# Editing an antibody Fv against a WapI family immunity protein

The binder covers a mostly helical surface on a WapI family immunity protein from Bacillales, where nonpolar side chains lie among charged and polar ones. The target sequence may be just one domain of the protein.

Target: MEDVNIIMNTETQCLIVEHLYTVENYLTFNIQVKSGGFAGQSNFCISKEKIGEIIQSLEEAYEKLSGRSQIDDYDSDAHLVIKATRLGKVTVSGQIGGSHQEHSMRFEFTSDQTVLERLINLFNVLIR

Starting Fv: VH: QVQLQESGAEVMKPGASVKISCKATGYTYTLSLTEWVKQRPGHGLEWIGEIIEPRKQIYYNEKFKGKATFTADTSSNTAYMQLSSLTSEDSAVYYCARSDLVPEYWGQGTTLTVSS VL: DIELTQSPATLSVTPGDSVSLSCRASQSAHNFLHWYQQKSHESPRLLIKYASSKISGIPSRFSGSGSGTDFTLSINSVETEDFGMYFCQQFFSSTTTFGGGTKLEIK

Computed backbone of the complex, before any changes:
Amino acid sequence: MEDVNIIMNTETQCLIVEHLYTVENYLTFNIQVKSGGFAGQSNFCISKEKIGEIIQSLEEAYEKLSGRSQIDDYDSDAHLVIKATRLGKVTVSGQIGGSHQEHSMRFEFTSDQTVLERLINLFNVLIR
Amino acid sequence: QVQLQESGAEVMKPGASVKISCKATGYTYTLSLTEWVKQRPGHGLEWIGEIIEPRKQIYYNEKFKGKATFTADTSSNTAYMQLSSLTSEDSAVYYCARSDLVPEYWGQGTTLTVSS
Amino acid sequence: DIELTQSPATLSVTPGDSVSLSCRASQSAHNFLHWYQQKSHESPRLLIKYASSKISGIPSRFSGSGSGTDFTLSINSVETEDFGMYFCQQFFSSTTTFGGGTKLEIK
Repeated sequence: MEDVNIIMNTETQCLIVEHLYTVENYLTFNIQVKSGGFAGQSNFCISKEKIGEIIQSLEEAYEKLSGRSQIDDYDSDAHLVIKATRLGKVTVSGQIGGSHQEHSMRFEFTSDQTVLERLINLFNVLIR
Repeated sequence: QVQLQESGAEVMKPGASVKISCKATGYTYTLSLTEWVKQRPGHGLEWIGEIIEPRKQIYYNEKFKGKATFTADTSSNTAYMQLSSLTSEDSAVYYCARSDLVPEYWGQGTTLTVSS
Repeated sequence: DIELTQSPATLSVTPGDSVSLSCRASQSAHNFLHWYQQKSHESPRLLIKYASSKISGIPSRFSGSGSGTDFTLSINSVETEDFGMYFCQQFFSSTTTFGGGTKLEIK
């Protein structure tokens, strides 16, 4: 069985998005990132309505091979940016942990359209 | 390109059970969500429920609990719905749909006729 | 459960007319609403997702609007291939529901 929470995982780069629980209409995720010798994780709280908006922006980026989707934590300035570029590359960047918390990590790495496909698939299922 | 192929039309007697299949071909993702929908003339579309694989999460519309049972074979990309204790009210066209995909895909429908 | 009420039940028009189909939810579905077209002897076809996002390949004459409890599917200048049934579907609540449908037919 494949771990459906793994968006990508190589020797040097990792993005894992795990849904923990939903309270009322807010979904809480643990997001783990590995990039450039650094690794970090933090929880993101995202409203169901925002998840719907994220799905739409991810789908648009996937179809157009351009544009971006931004995933913001409700409780902090932690965020992910998934950007489609020409040539079929995808940049994953952002911040794990809030700036006012004890620890935070800014990161950026390049991957491919598999990141978009897996995030779209995961969120389509979770929004239901 | 994904296609959903449902099993063929069925004619059944009251009290019997039937199992309808929905096979996905083409590339699909590891995580899948298959929905089942009933359509009777004059009653529109009714959501029966959904199955999420490989998580083995199943959700039934309360109206269909005890009537419908979902299973799946992930190695063959096939979802199944069993309908038990058939009555004439189960006569309908049954669709499967993959709503986790972009675009969403629908099977061609399976016609079930229950008559004595 | 969120009930969806579609109106009118039947809409008789001449090709070239512009029409609006209504879907009203018993409680807020936010923008978690899809529009489907179903022609005779065919599977439903997704036209609009999330109330207003048109599916790739759907003619520009189709558009969706609304949020919360009131939703509209608009068809600008109906063509002969547009006749058939139209359904709305909400998936905000754990039980997905469909509206009763609007039949678009030739006058």

Binder residues carry H: for the heavy chain or L: for the light chain, and target residues have no prefix. Numbering is sequential along each chain. All structures and binding effects here are computed, not measured.

At the start, the heavy chain sits against the target's two ends, around V4 and from N121 to R128. The light chain mainly covers the helix from K48 to E59. Each variant is made from the running best and compared with it.

1. Predicted affinity after L:F32Y stands far below that of the running best. In CDR-L1, L:F32 rests against K48, E49 and I127. Tyrosine adds only a hydroxyl, yet the variant has no reliable bound structure, so there are no new contacts to explain the drop. The starting design stays.

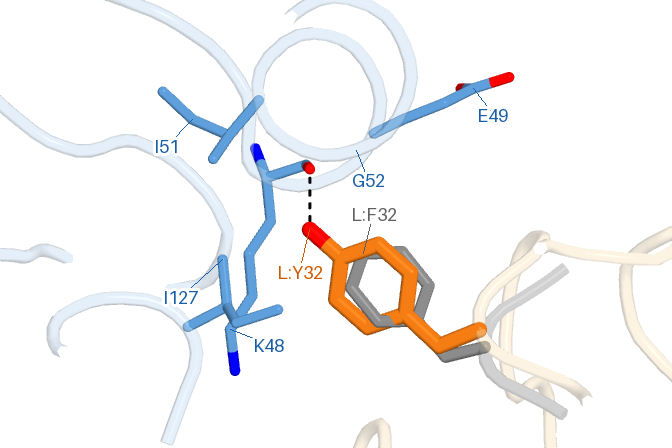
L:F32Y near K48, E49, G52 and I127, with the old side chain gray, the new one orange and target residues blue. Dashes in these pictures mark polar contacts in a single prediction; a bond that most other predictions lack is treated as absent in the text.

2. Grafting H:V102L onto the running best improves its predicted grip on the target. The CDR-H3 valine only grazes E59, E63, I120 and N124, whereas leucine settles against E59, probably helped by its longer reach. Elsewhere, H:R55 gains a salt bridge with E2. This variant becomes the running best.

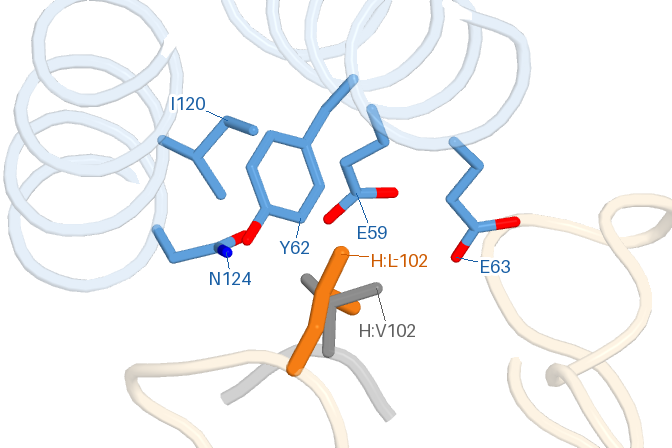
H:V102L with E59, Y62, E63, I120 and N124.

3. If L:F32Y is applied to this updated binder, predicted binding stays about flat. Tyrosine keeps the packing on K48, G52 and I127, gives up E49, and hydrogen-bonds to the backbone of K48 and G52. Bonds to Q56 appear nearby, while H:R55 loses one to N5. The hydroxyl can evidently fit, but it helps in neither background, and phenylalanine stays.

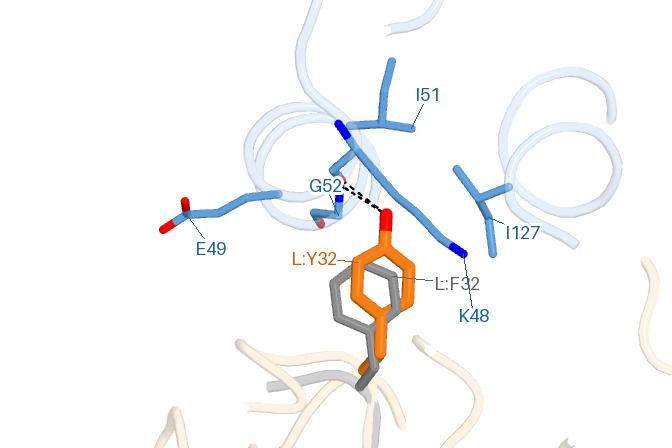
L:F32Y with K48, E49, G52 and I127.

4. After H:L31R, the predicted affinity for the target is lower. In CDR-H1, H:L31 lies against V4, L122 and V125, and its backbone hydrogen-bonds to N121. Arginine keeps most of this and adds a hydrogen bond to N5, but loses L122. This nonpolar patch seems to suit a branched hydrocarbon better than a long, charged side chain. The edit is dropped.

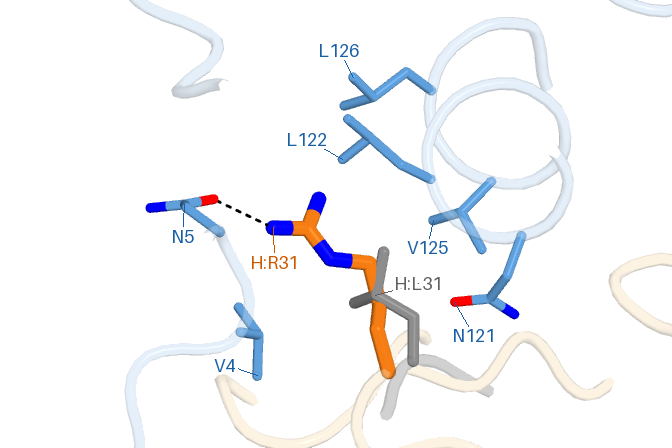
H:L31R with V4, N5, N121, L122 and V125.

5. Swap in H:L33F and the design ends up a much weaker binder in the prediction. H:L33, also in CDR-H1, nestles against V125 and R128. No dependable pose emerges with phenylalanine. The rigid ring may be too bulky for the space, so leucine stays.

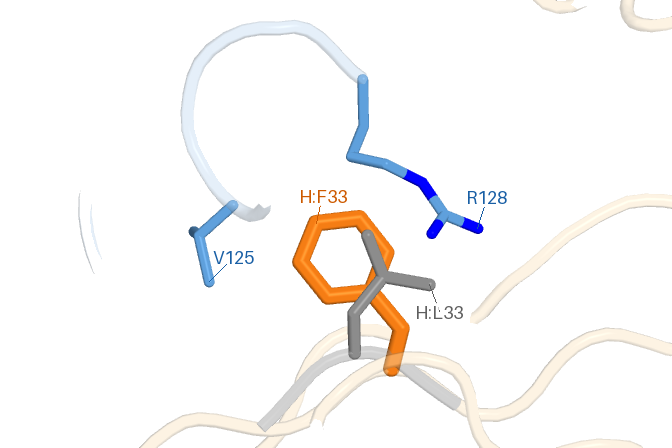
H:L33F beside V125 and R128.

6. Predicted affinity after H:I52T and H:D100L together stands far below that of the running best. In CDR-H2, threonine still touches V125, as isoleucine does, but offers less nonpolar surface. In CDR-H3, the aspartate brushes I120, N121, N124 and V125, while leucine finds no lasting contact. The H:R55 salt bridge with E2 also goes. Either edit could be responsible, and neither is kept.

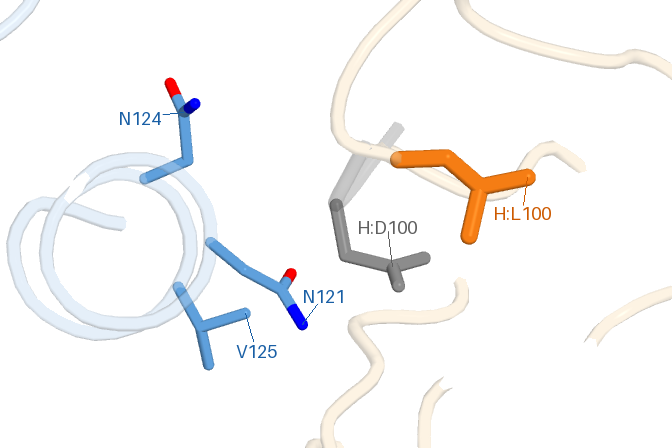
H:D100L near N121, N124 and V125.

7. Grafting H:I52F onto the running best greatly loosens its predicted grip. Isoleucine leans on V125, but with phenylalanine the complex cannot be modelled with confidence. Both side chains are hydrophobic, which suggests that size and shape matter here. Isoleucine stays.

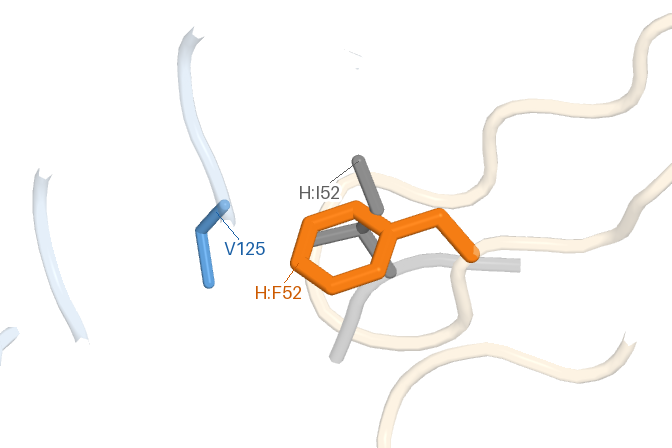
H:I52F beside V125.

8. If L:F91L is applied to the binder, predicted binding goes down. Both residues at this CDR-L3 position contact R128, though L:N31 loses its hydrogen bond to Q56 in the variant. A flat aromatic ring may be a better partner for arginine than leucine is. The edit is set aside.

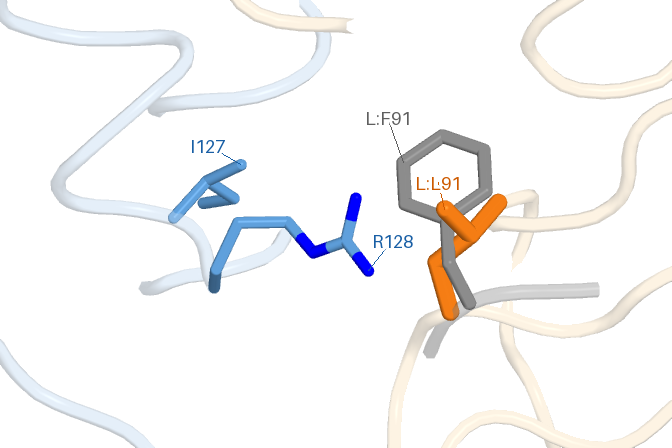
L:F91L with I127 and R128.

9. After H:L33Q, the predicted affinity is far lower. Glutamine puts a polar amide where leucine meets V125 and R128, and no convincing pose results. Taken with the phenylalanine variant, this suggests the position needs both leucine's modest size and its nonpolar character. The running best is unchanged.

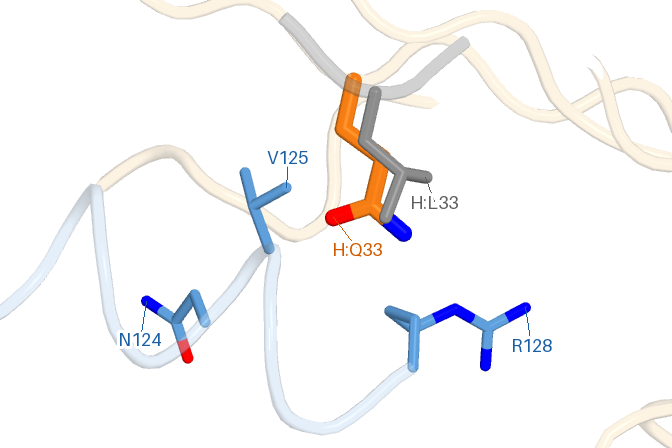
H:L33Q near N124, V125 and R128.

10. Swap in H:L31K and the result is predicted to be a much weaker binder. Lysine holds on to V4 but loses L122, V125 and the backbone bond to N121. H:R55 also lets go of E2 and N5. As with arginine, a charged tip appears ill suited to this patch, and leucine stays.

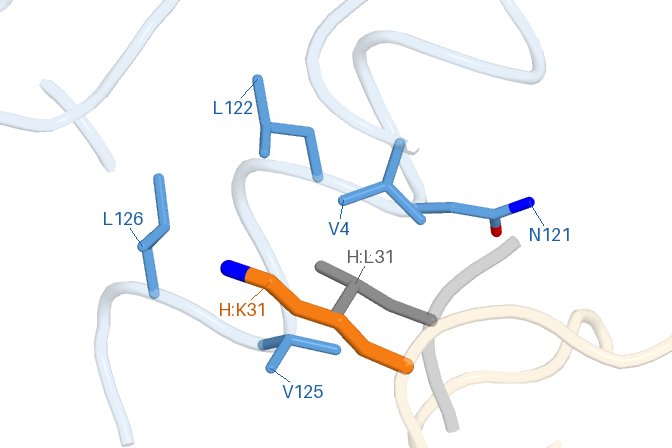
H:L31K with V4, N121, L122 and V125.

11. Predicted affinity after L:N31Y and L:F91E stands far below that of the running best. The first edit replaces an asparagine that hydrogen-bonds to Q56, and the second removes the ring against R128. Glutamate could in principle pair with that arginine, but the variant yields no trustworthy structure. The two effects cannot be separated, and both edits are dropped.

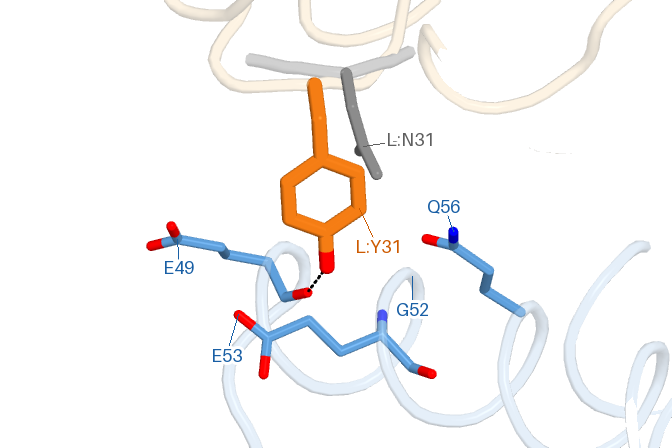
L:N31Y near E49, G52, E53 and Q56.

12. Grafting H:P103H and L:S52T onto the running best improves its predicted grip. In CDR-H3, neither proline nor histidine contacts the target consistently. In CDR-L2, threonine makes a hydrogen bond to Q56 that serine does not. L:Y50 also gains a backbone bond to Q56, and H:L102 reaches Y62 and E63, while H:R55 loses E2 and N5 and L:H30 loses its bond to E49. Histidine could act through loop shape, so neither edit takes sole credit. Both carry forward.

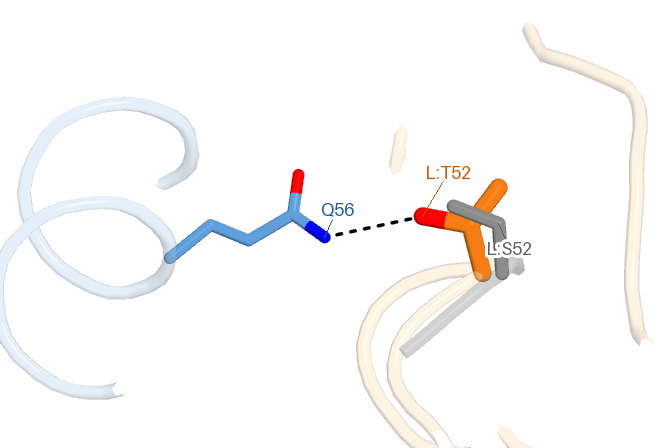
L:S52T beside Q56.

13. If H:L101P is applied to the binder, predicted binding goes up. The CDR-H3 leucine touches Y62, E117 and I120, and proline keeps E117 and I120. Elsewhere, packing is gained between H:L33 and V125 and between H:E50 and R128, and L:H30 bonds to E49 again. H:Y29 slips off N121, H:L102 off E63 and L:F91 off R128. Proline restricts the backbone and may hold the loop in a favorable shape. This is the new running best.

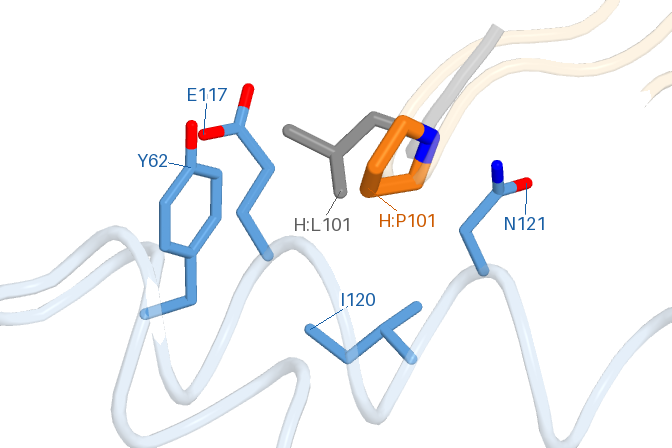
H:L101P with Y62, E117, I120 and N121.

14. After H:L31R and H:P101L, the predicted affinity is lower. Arginine keeps V4, V125 and the backbone bond to N121, but loses the packing on N121 and L122. The restored H:L101 regains Y62, while the H:L33 packing on V125 and the H:E50 packing on R128 disappear. Earlier variants count against each edit separately, so both may contribute. Neither is kept.

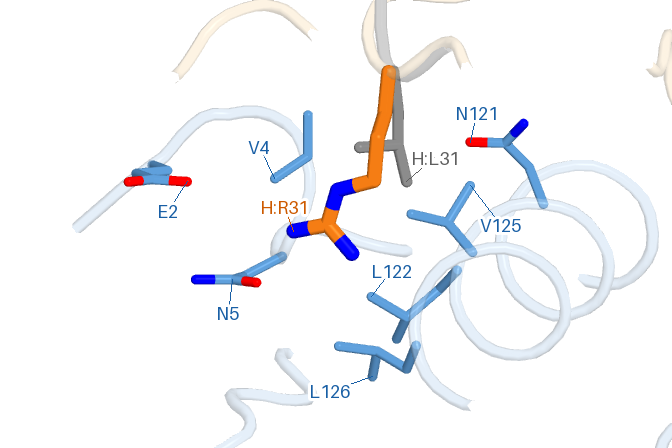
H:L31R with V4, N121, L122 and V125.

15. Swap in H:L102I and the design is predicted to bind much like the running best. Leucine now rests on Y62, and isoleucine touches both Y62 and E59. In exchange, H:L33 loses its packing on V125 and L:K49 its packing on E59. The position seems to accept either branching pattern, and leucine is retained.

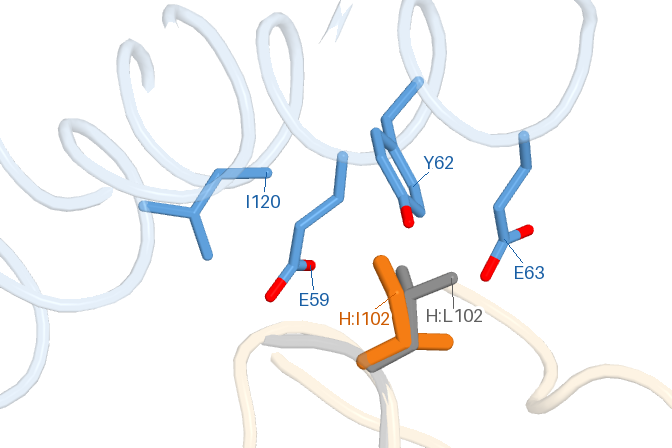
H:L102I with E59, Y62, E63 and I120.

16. Predicted affinity after H:L31R alone stands far below that of the running best. Arginine still reaches V4 and V125, but L122 and N121 are lost, backbone bond included. H:E50 also stops packing against R128 as L:F91 returns to it. Every charged replacement for H:L31 loses L122, pointing to that packing as an anchor. The edit is dropped.

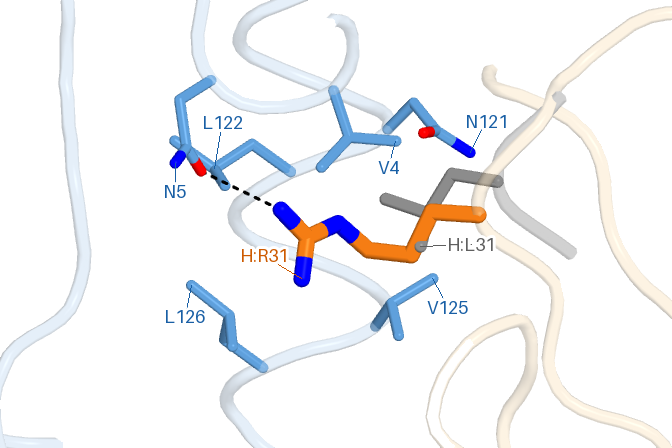
H:L31R with V4, N121, L122 and V125.

The best design overall is variant 13, which carries H:L101P, H:V102L, H:P103H and L:S52T. It is predicted to bind far better than the start, and its interface is modelled with confidence.

Final Fv: VH: QVQLQESGAEVMKPGASVKISCKATGYTYTLSLTEWVKQRPGHGLEWIGEIIEPRKQIYYNEKFKGKATFTADTSSNTAYMQLSSLTSEDSAVYYCARSDPLHEYWGQGTTLTVSS VL: DIELTQSPATLSVTPGDSVSLSCRASQSAHNFLHWYQQKSHESPRLLIKYATSKISGIPSRFSGSGSGTDFTLSINSVETEDFGMYFCQQFFSSTTTFGGGTKLEIK

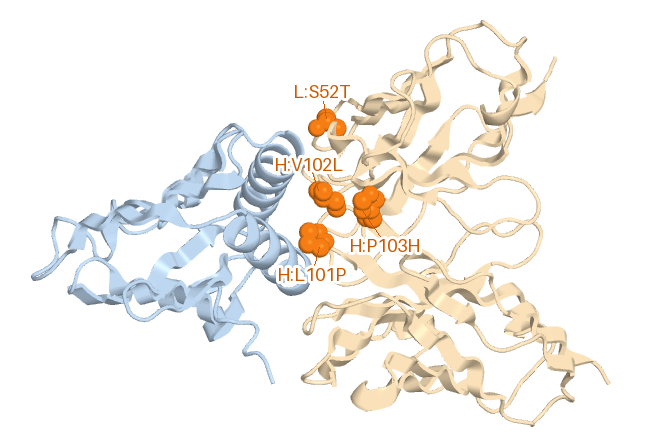
The whole final complex, with the target pale blue, the binder pale orange and side chains that differ from the start as orange spheres.

What does this target want from a binder? Around V4, L122 and V125, the predictions favor medium-sized aliphatic side chains: H:L31, H:L33 and H:I52. They disfavor positive charge at H:31, glutamine at H:33, and phenylalanine at H:33 or H:52. In CDR-H3, they favor H:P101 against E117 and I120, followed by leucine or isoleucine near Y62.

On the light chain, they favor keeping the rings of L:F32 and L:F91, both against I127 in the best design. Tyrosine at L:32 is neutral at best, and leucine at L:91 costs predicted affinity.

Polar partners complete the modelled interface, though their individual contributions are not isolated. H:E35 and H:E50 form salt bridges with R128, L:K49 pairs with E59, and L:N31, L:T52 and L:S53 hydrogen-bond to Q56. The predictions favor a design that satisfies these polar residues while keeping its nonpolar packing intact.